Designing a minibinder for a YcgL domain-containing protein

Our target is the YcgL domain-containing protein P873_08430, from Xanthomonadales.

Target sequence: MQAFVYKSLRRQGSYLYLARRDDFSTVPEPVLAPLGRLEFVLEFALTADRRLAQADPAVVRRNLTDRGFHLQVPPTMPDPMVDG

Starting binder: SEEEEEEERLLRPYLTPAELRNVREIRKQYRTGQPPPSPAQVRMARRIYRKARRLVRDPGVPRAAKRALRSVIDTFSILIPGIEEQ

Backbone model:
Amino acid sequence: MQAFVYKSLRRQGSYLYLARRDDFSTVPEPVLAPLGRLEFVLEFALTADRRLAQADPAVVRRNLTDRGFHLQVPPTMPDPMVDG
Amino acid sequence: SEEEEEEERLLRPYLTPAELRNVREIRKQYRTGQPPPSPAQVRMARRIYRKARRLVRDPGVPRAAKRALRSVIDTFSILIPGIEEQ
Repeated sequence: MQAFVYKSLRRQGSYLYLARRDDFSTVPEPVLAPLGRLEFVLEFALTADRRLAQADPAVVRRNLTDRGFHLQVPPTMPDPMVDG
Repeated sequence: SEEEEEEERLLRPYLTPAELRNVREIRKQYRTGQPPPSPAQVRMARRIYRKARRLVRDPGVPRAAKRALRSVIDTFSILIPGIEEQ
């Protein structure tokens, strides 16, 4: 499956992954609103054996499949909700 | 794409042709589901990453070039395990 990654300009170090390009409709407002303006960063193929720098690819795949999005926060950021 | 070509134009004063090729190839490999970058590609990506992080703090670098540098930083930060480790 393809993943589409956006950078939060307000919350530096936070990235939002989408299952469909530019489809923010699946992202709940409490998740989306704090991110402020989002800038597209990259598209990549999330293959079965894909490794990522900080995210667990199995978790990302499950969230994209089940919710349509995955939120990646920096390791030191407080956990205001289920870490995406 | 037109965005990638503009980015490369903005980066040309700061990255060598080999470094620009490295960024382009890594993006393509990940986008198309090819095997991960080679150890040599990763070593160069680490050098590019460190250079880009220095340059985004340099007041002499134009804002448009800093945006292009941050795009490279973000790309590597998402895709390459251990890129942020010294």

Every structure and every change in binding here is a computer prediction, with nothing measured at the bench.

We begin with T32L+G33E. The binder's Thr32, in helix 2, only grazes the target's Ala45, and the loop residue Gly33 brushes the target's Ala45, Thr47 and Arg50. The modelled interaction stays about the same. The new Glu33 rests against target Thr47, and binder Tyr30 gains a backbone hydrogen bond to target Arg50, while Leu32 hardly engages. Added contacts need not pay off, and the starting design remains the running best.

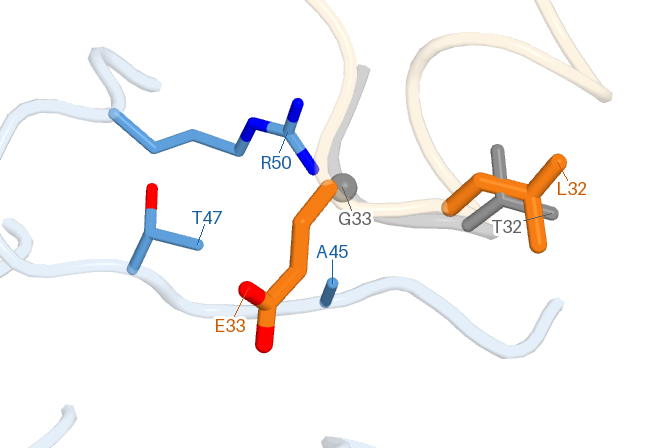
T32L+G33E near target Ala45, Thr47 and Arg50, with old side chains in gray, new ones in orange and target residues in blue. Here and below, any dashes link polar atoms that lie close in one sampled model; the description keeps to bonds found in a majority of the models.

Next comes Q34Y+S71N+L79V. The binder's Gln34 and Ser71 skim the target's Arg50 and Val41, respectively, while its Leu79, in helix 4, sits against target Leu42 and Phe44. The modelled interaction gets weaker. All three new residues make only glancing contact, and binder Thr75 and Pro81 lose their packing with target Leu42 and Leu52. Valine is probably too short to cover this hydrophobic patch, although the other edits may share the blame.

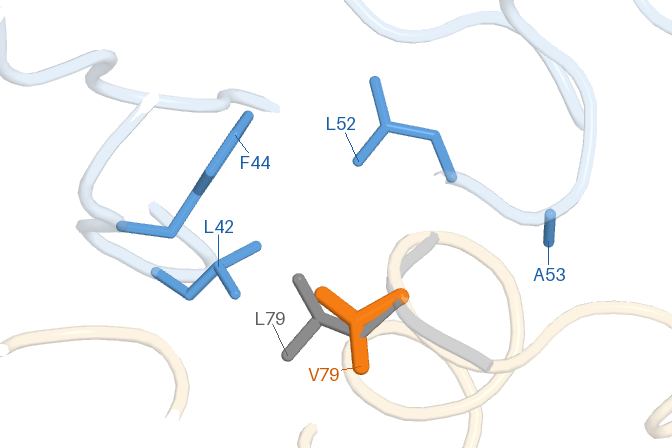
L79V beside the target's Leu42, Phe44, Leu52 and Ala53.

Now take Q34E+R70H+I80T. Binder Gln34 lightly touches target Arg50, binder Ile80 does the same with target Ala53, and binder Arg70 holds its positive charge near the target's positive Lys7. The result is a weaker modelled interaction. Glu34 makes a backbone hydrogen bond to target Arg50, and His70 has no lasting contact. Elsewhere, binder Arg31 and Pro81 lose their packing, which may outweigh any relief from charge repulsion.

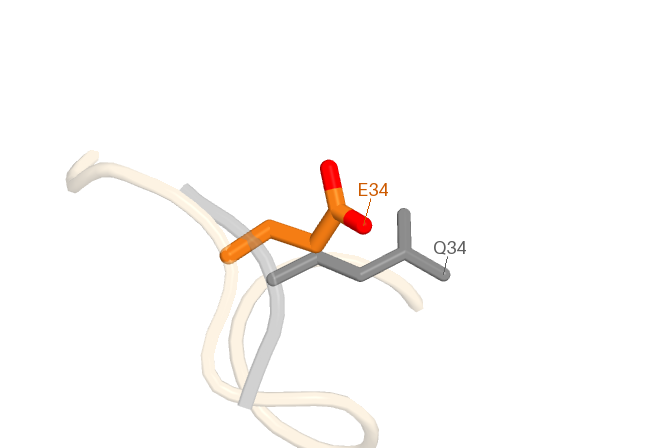
Q34E in a binder loop, with no target residue near enough to be drawn.

In R31K+S77L+I78E, we change binder Arg31, which has a backbone hydrogen bond to target Gln2 and leans on Glu43, and binder Ser77, which grazes target Tyr15 and Ala53. Binder Ile78 nestles among the target's Val5, Tyr15, Val41 and Leu42, its backbone hydrogen-bonded to that of target Ala53. Here the modelled interaction becomes far weaker, and the binder can no longer be placed reliably. A charge in that hydrophobic pocket is the likeliest cause, but we have no trustworthy contacts to check.

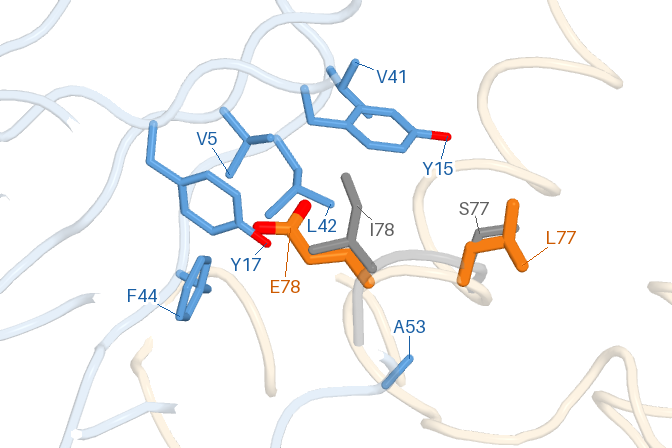
S77L+I78E laid onto the earlier design's pose, near target Val5, Tyr15, Val41, Leu42 and Ala53.

Consider F76S+S77L+P81A. The binder's Phe76 and Ser77 both brush target Ala53, with Ser77 also reaching target Tyr15, and its loop residue Pro81 lies against target Leu52 and Ala53. This variant weakens the modelled interaction. Ala81 now packs against target Arg51, while Ser76 and Leu77 stay at the fringe. The shifted loop contact could matter, or the phenylalanine may have supported the binder's own fold.

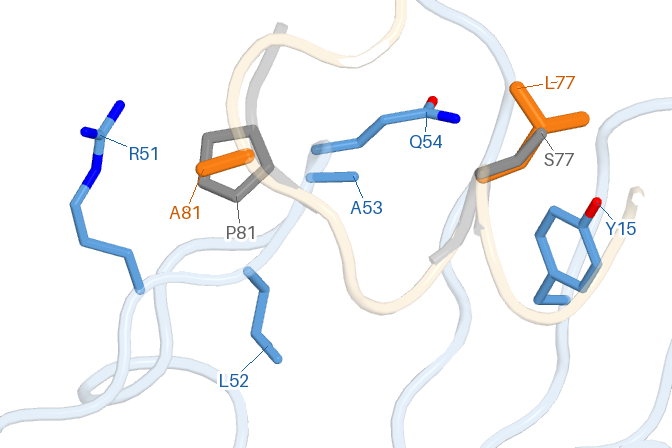
S77L+P81A with target Tyr15 and the loop from Arg51 to Gln54.

Our next variant is R31D+D74M+I78M. Binder Arg31 meets target Gln2 and Glu43, and binder Ile78 fills the hydrophobic pocket. Binder Asp74 lies against the target's Lys7, Tyr15 and Val41, with a salt bridge to the lysine and a hydrogen bond to the tyrosine. The modelled interaction weakens sharply, leaving no dependable arrangement of the two proteins. Methionine cannot reproduce aspartate's salt bridge and is more flexible than isoleucine, so either swap could hurt, as could the charge reversal at position 31.

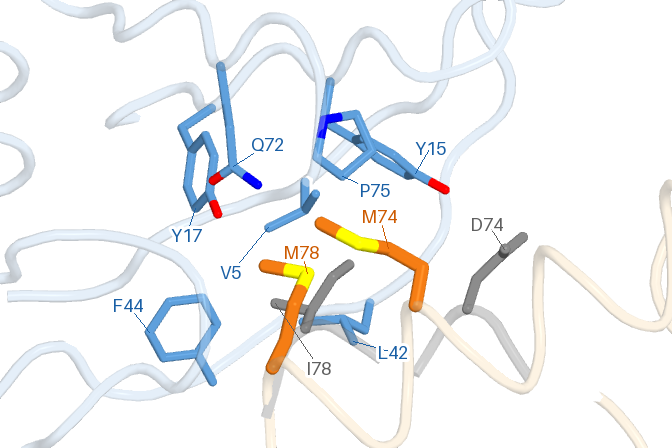
D74M+I78M among target residues including Val5, Tyr15, Tyr17, Leu42 and Phe44.

With S71N+E84K, we edit binder Ser71, just touching target Val41, and binder Glu84, just touching target Gln54. The modelled interaction gets stronger, and both edits enter the running best. Asn71 brushes the target's Lys7, Phe40 and Val41, while Lys84 still only grazes Gln54. These faint contacts do not really explain the gain, and we cannot credit either edit alone.

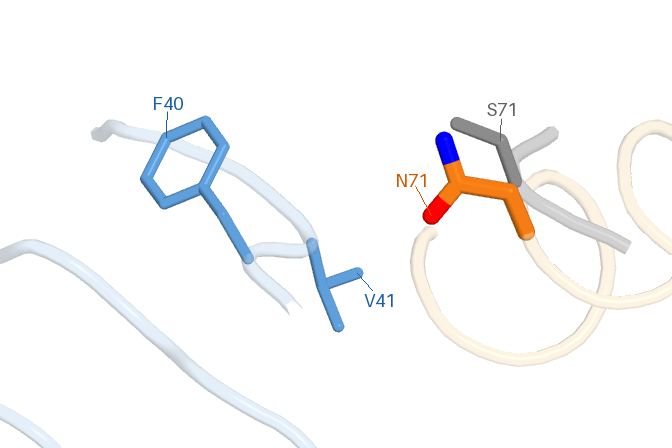
S71N next to the target's Phe40 and Val41.

On that design we try R70E+P81E+I83V. Binder Arg70 sits at the edge of target Lys7, binder Pro81 rests on target Arg51, Leu52 and Ala53, and binder Ile83 has no stable contact. We get a stronger modelled interaction, and all three edits are carried forward. Glu70 forms a salt bridge with target Lys7, and binder Asn71 now hydrogen-bonds to the backbone of target Val41. Glu81 only skims the target and Val83 stays clear, while binder Gln34 loses a hydrogen bond and Thr75 and Ile78 lose some packing. Giving the lysine an opposite charge plausibly outweighs those losses.

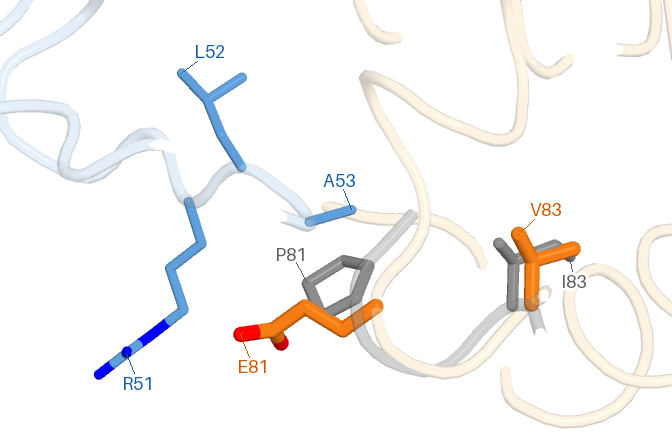
P81E+I83V beside target Arg51, Leu52 and Ala53.

Then comes T75W+E81S. Binder Thr75 now only brushes target Val41 and Leu42, as binder Glu81 does target Arg51, Leu52 and Ala53. The modelled interaction is much weaker. Trp75 does pack against target Leu42, Ser81 remains peripheral, and binder Gln34 regains a backbone hydrogen bond to target Arg50. But binder Glu70 loses its salt bridge, and binder Asp74 and Arg31 stop packing against target Tyr15 and Glu43. The bulky tryptophan may be levering helix 4 out of position.

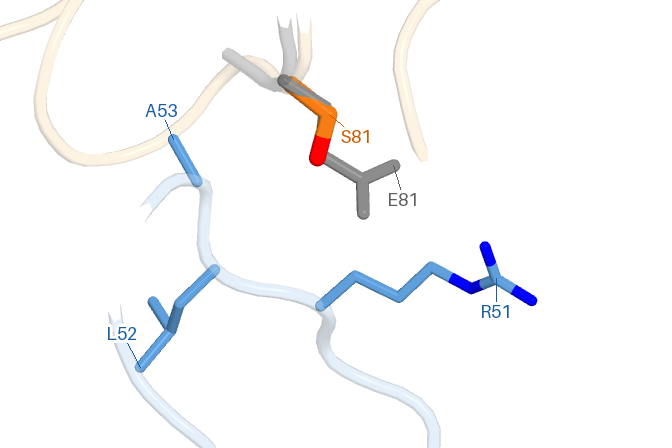
E81S facing the target's Arg51, Leu52 and Ala53.

Let us turn to N71S+S77E+E81P. Binder Asn71 hydrogen-bonds to the backbone of target Val41, binder Ser77 grazes target Tyr15, Ala53 and Gln54, and binder Glu81 skims the target's Arg51 loop. These edits leave the modelled interaction far weaker. Pro81 settles onto that loop and helix 4 gains packing, while Glu77 stays marginal. However, Ser71 has no lasting contact, and the bridge from binder Glu70 to target Lys7 is gone. Extra packing apparently cannot offset these combined polar losses, though the new charge at 77 may also cost something.

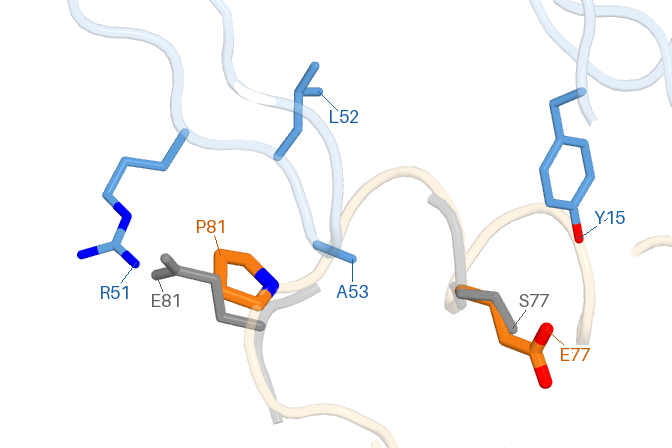
S77E+E81P near target Tyr15, Arg51, Leu52 and Ala53.

Now for E7G+Y30G+Q34G. The binder's Glu7, in helix 1, has no steady partner on the target, and its Gln34 grazes target Arg50. Binder Tyr30 lies against that same arginine and shares a backbone-to-backbone hydrogen bond with target Ala45. The modelled interaction strengthens, making this the running best. Gly30 keeps the Ala45 bond, and both it and binder Gln29 gain backbone hydrogen bonds to target Arg50. Gly7 and Gly34 stay out of contact, and binder Arg31 stops packing against target Glu43. Removing side chains may let the arginine reach the binder's backbone.

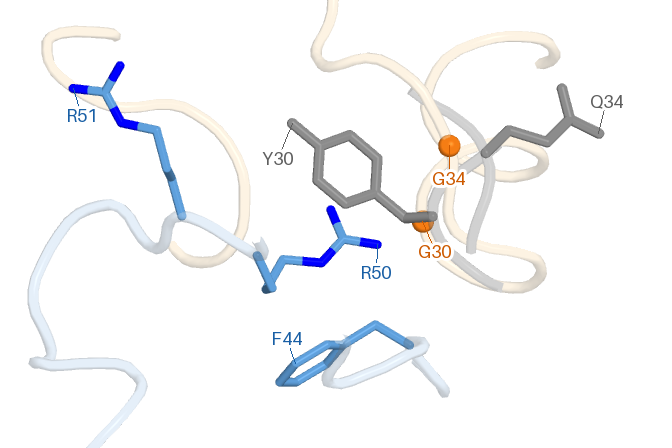
Y30G+Q34G with the target's Phe44, Arg50 and Arg51.

The next variant is G30Y+R57A+E81P. Binder Gly30 has its backbone bonds to target Ala45 and Arg50, and binder Arg57, in helix 3, has no stable contact. In the running best, binder Glu81 now lies against target Arg51 and forms a salt bridge with it. The modelled interaction hardly changes, so we keep none of these edits. Tyr30 retains the Ala45 bond and packs against Arg50, Pro81 covers target Leu52 and Ala53, and Ala57 stays clear. A backbone bond to target Arg50 shifts from binder Gln29 to Gly34, and binder Glu70 loses its salt bridge. Gains and losses seem to balance, so neither that bridge nor Gly30 looks indispensable.

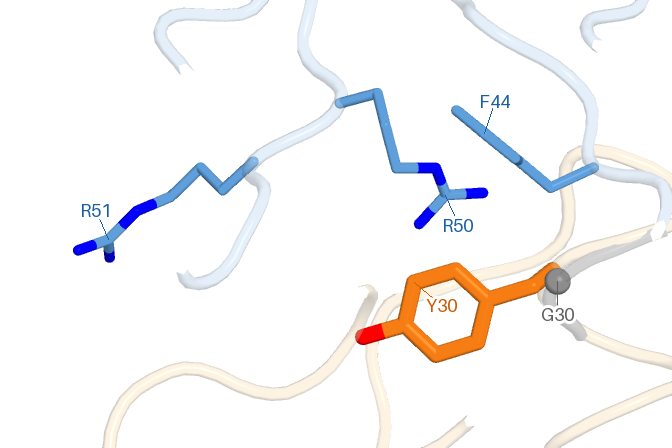
G30Y alongside target Phe44, Arg50 and Arg51.

What about Q29S+I78K+E81Q? Binder Gln29 has its backbone bond to target Arg50, and binder Glu81 pairs with target Arg51. Binder Ile78 is tucked against target Val5, Tyr15 and Leu42, with its backbone bonded to Ala53. The modelled interaction weakens drastically, and no reliable binding position emerges. Every variant that replaces Ile78, whether with an acid, a base or methionine, has ended this way. That suggests the pocket favors a branched hydrophobic side chain, though other edits always came along.

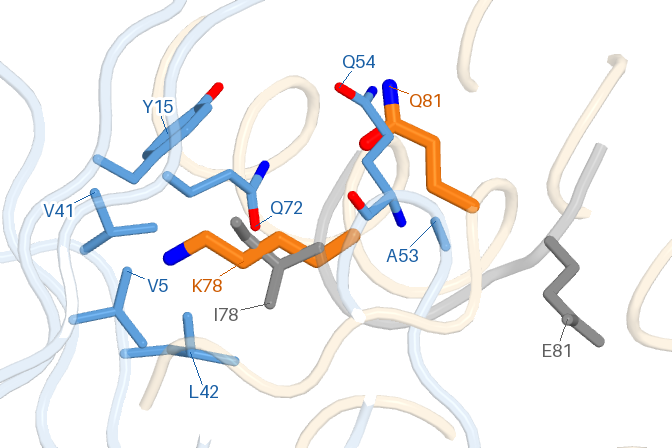
I78K+E81Q laid onto the earlier design's pose, near target Val5, Tyr15, Val41, Leu42 and Ala53.

In T32D+E81R, we replace binder Thr32, which grazes target Ala45, and binder Glu81, the salt-bridge partner of target Arg51. The modelled interaction holds roughly level, and the running best stands. Asp32 still only grazes Ala45. Arg81 puts a like charge near target Arg51 but packs against Ala53, while binder Arg31 regains its contact with target Glu43 and binder Gln29 loses its hydrogen bond. Perhaps the packing compensates, or the salt bridge at 81 is worth little.

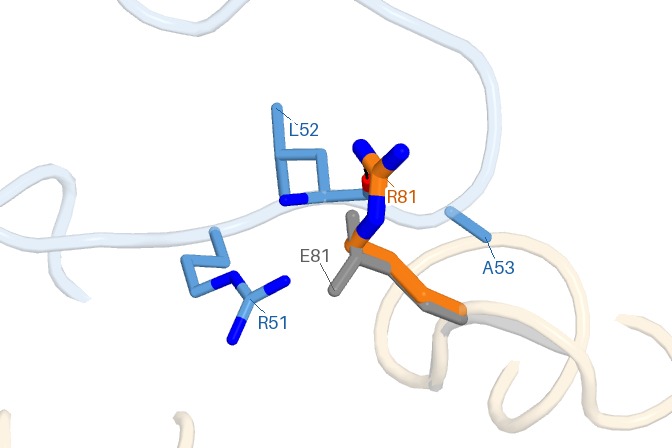
E81R beside the target's Arg51, Leu52 and Ala53.

Take Q29G+L79A+E81D next. Binder Gln29 bonds to target Arg50, binder Leu79 covers target Leu42 and Phe44, and binder Glu81 pairs with target Arg51. A far weaker modelled interaction follows. Asp81 keeps the salt bridge, but Ala79 scarcely reaches the target, Gly29 drops out of contact, and binder Gly30 loses its bond to Arg50. As with valine earlier, shortening Leu79 probably uncovers the hydrophobic patch, and the lost hydrogen bonds may add to the cost.

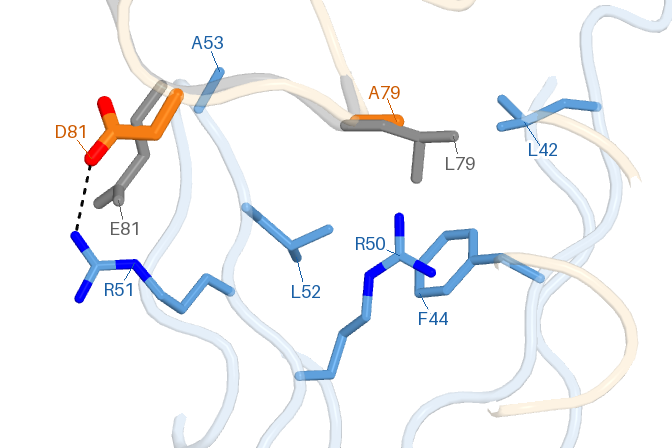
L79A+E81D with target Leu42, Phe44 and the loop from Arg50 to Ala53.

We come to R31Y+R53H+E81I. Binder Arg31 has its backbone bond to target Gln2, binder Arg53, in helix 3, has no lasting contact, and binder Glu81 bridges to target Arg51. The modelled interaction comes out weaker. Tyr31 keeps the bond and adds packing against target Glu43, His53 stays clear, and Ile81 merely brushes target Ala53. Position 81 now offers neither packing nor a salt bridge, which may contribute, though we cannot separate the edits.

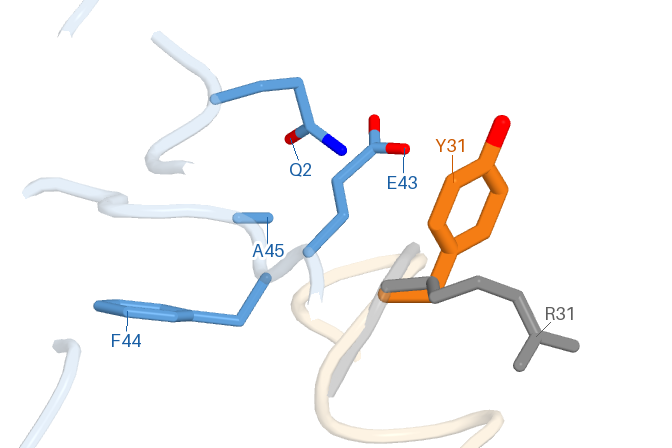
R31Y near the target's Gln2, Glu43, Phe44 and Ala45.

The best design overall therefore carries E7G+Y30G+Q34G+R70E+S71N+P81E+I83V+E84K. Its modelled interaction is far stronger than the starting design's, and its interface is predicted with confidence.

Final binder: SEEEEEGERLLRPYLTPAELRNVREIRKQGRTGGPPPSPAQVRMARRIYRKARRLVRDPGVPRAAKRALENVIDTFSILIEGVKEQ

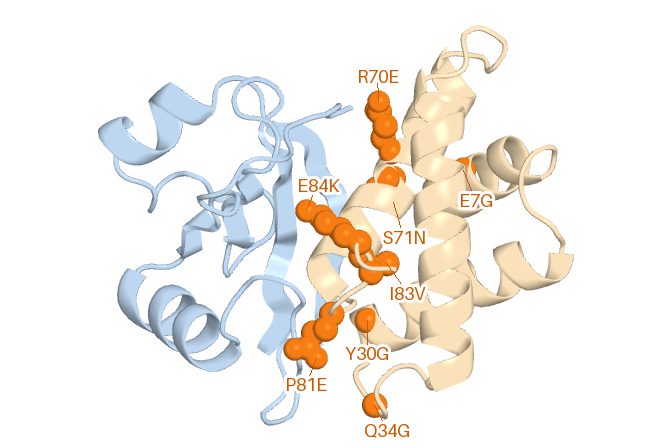
The whole final complex, with the target in pale blue, the binder in pale orange and side chains that differ from the start as orange spheres.

So what does this target want? The predictions favor a hydrophobic center on binder helix 4, with Ile78 against target Val5, Tyr15 and Leu42, and Leu79 over target Leu42 and Phe44. Beside it they favor polar partners: binder Asp74 for target Lys7 and Tyr15, a second acid at binder position 70 for that lysine, and binder Asn71 for the backbone of target Val41. Binder positions 29 to 31 hold the target's Arg50, Ala45 and Gln2 through backbone hydrogen bonds, and either glycine or tyrosine can serve at 30. Binder position 81 appears adaptable, with glutamate pairing with target Arg51, and proline or arginine packing nearby in variants that fare about as well.

Because the edits came in groups, these assignments are inferences. With that caution, the predictions favor leaving the binder's Ile78 and Asp74 in place, and avoiding a shorter side chain at 79, a bulky one at 75, and leucine or glutamate in place of the small Ser77.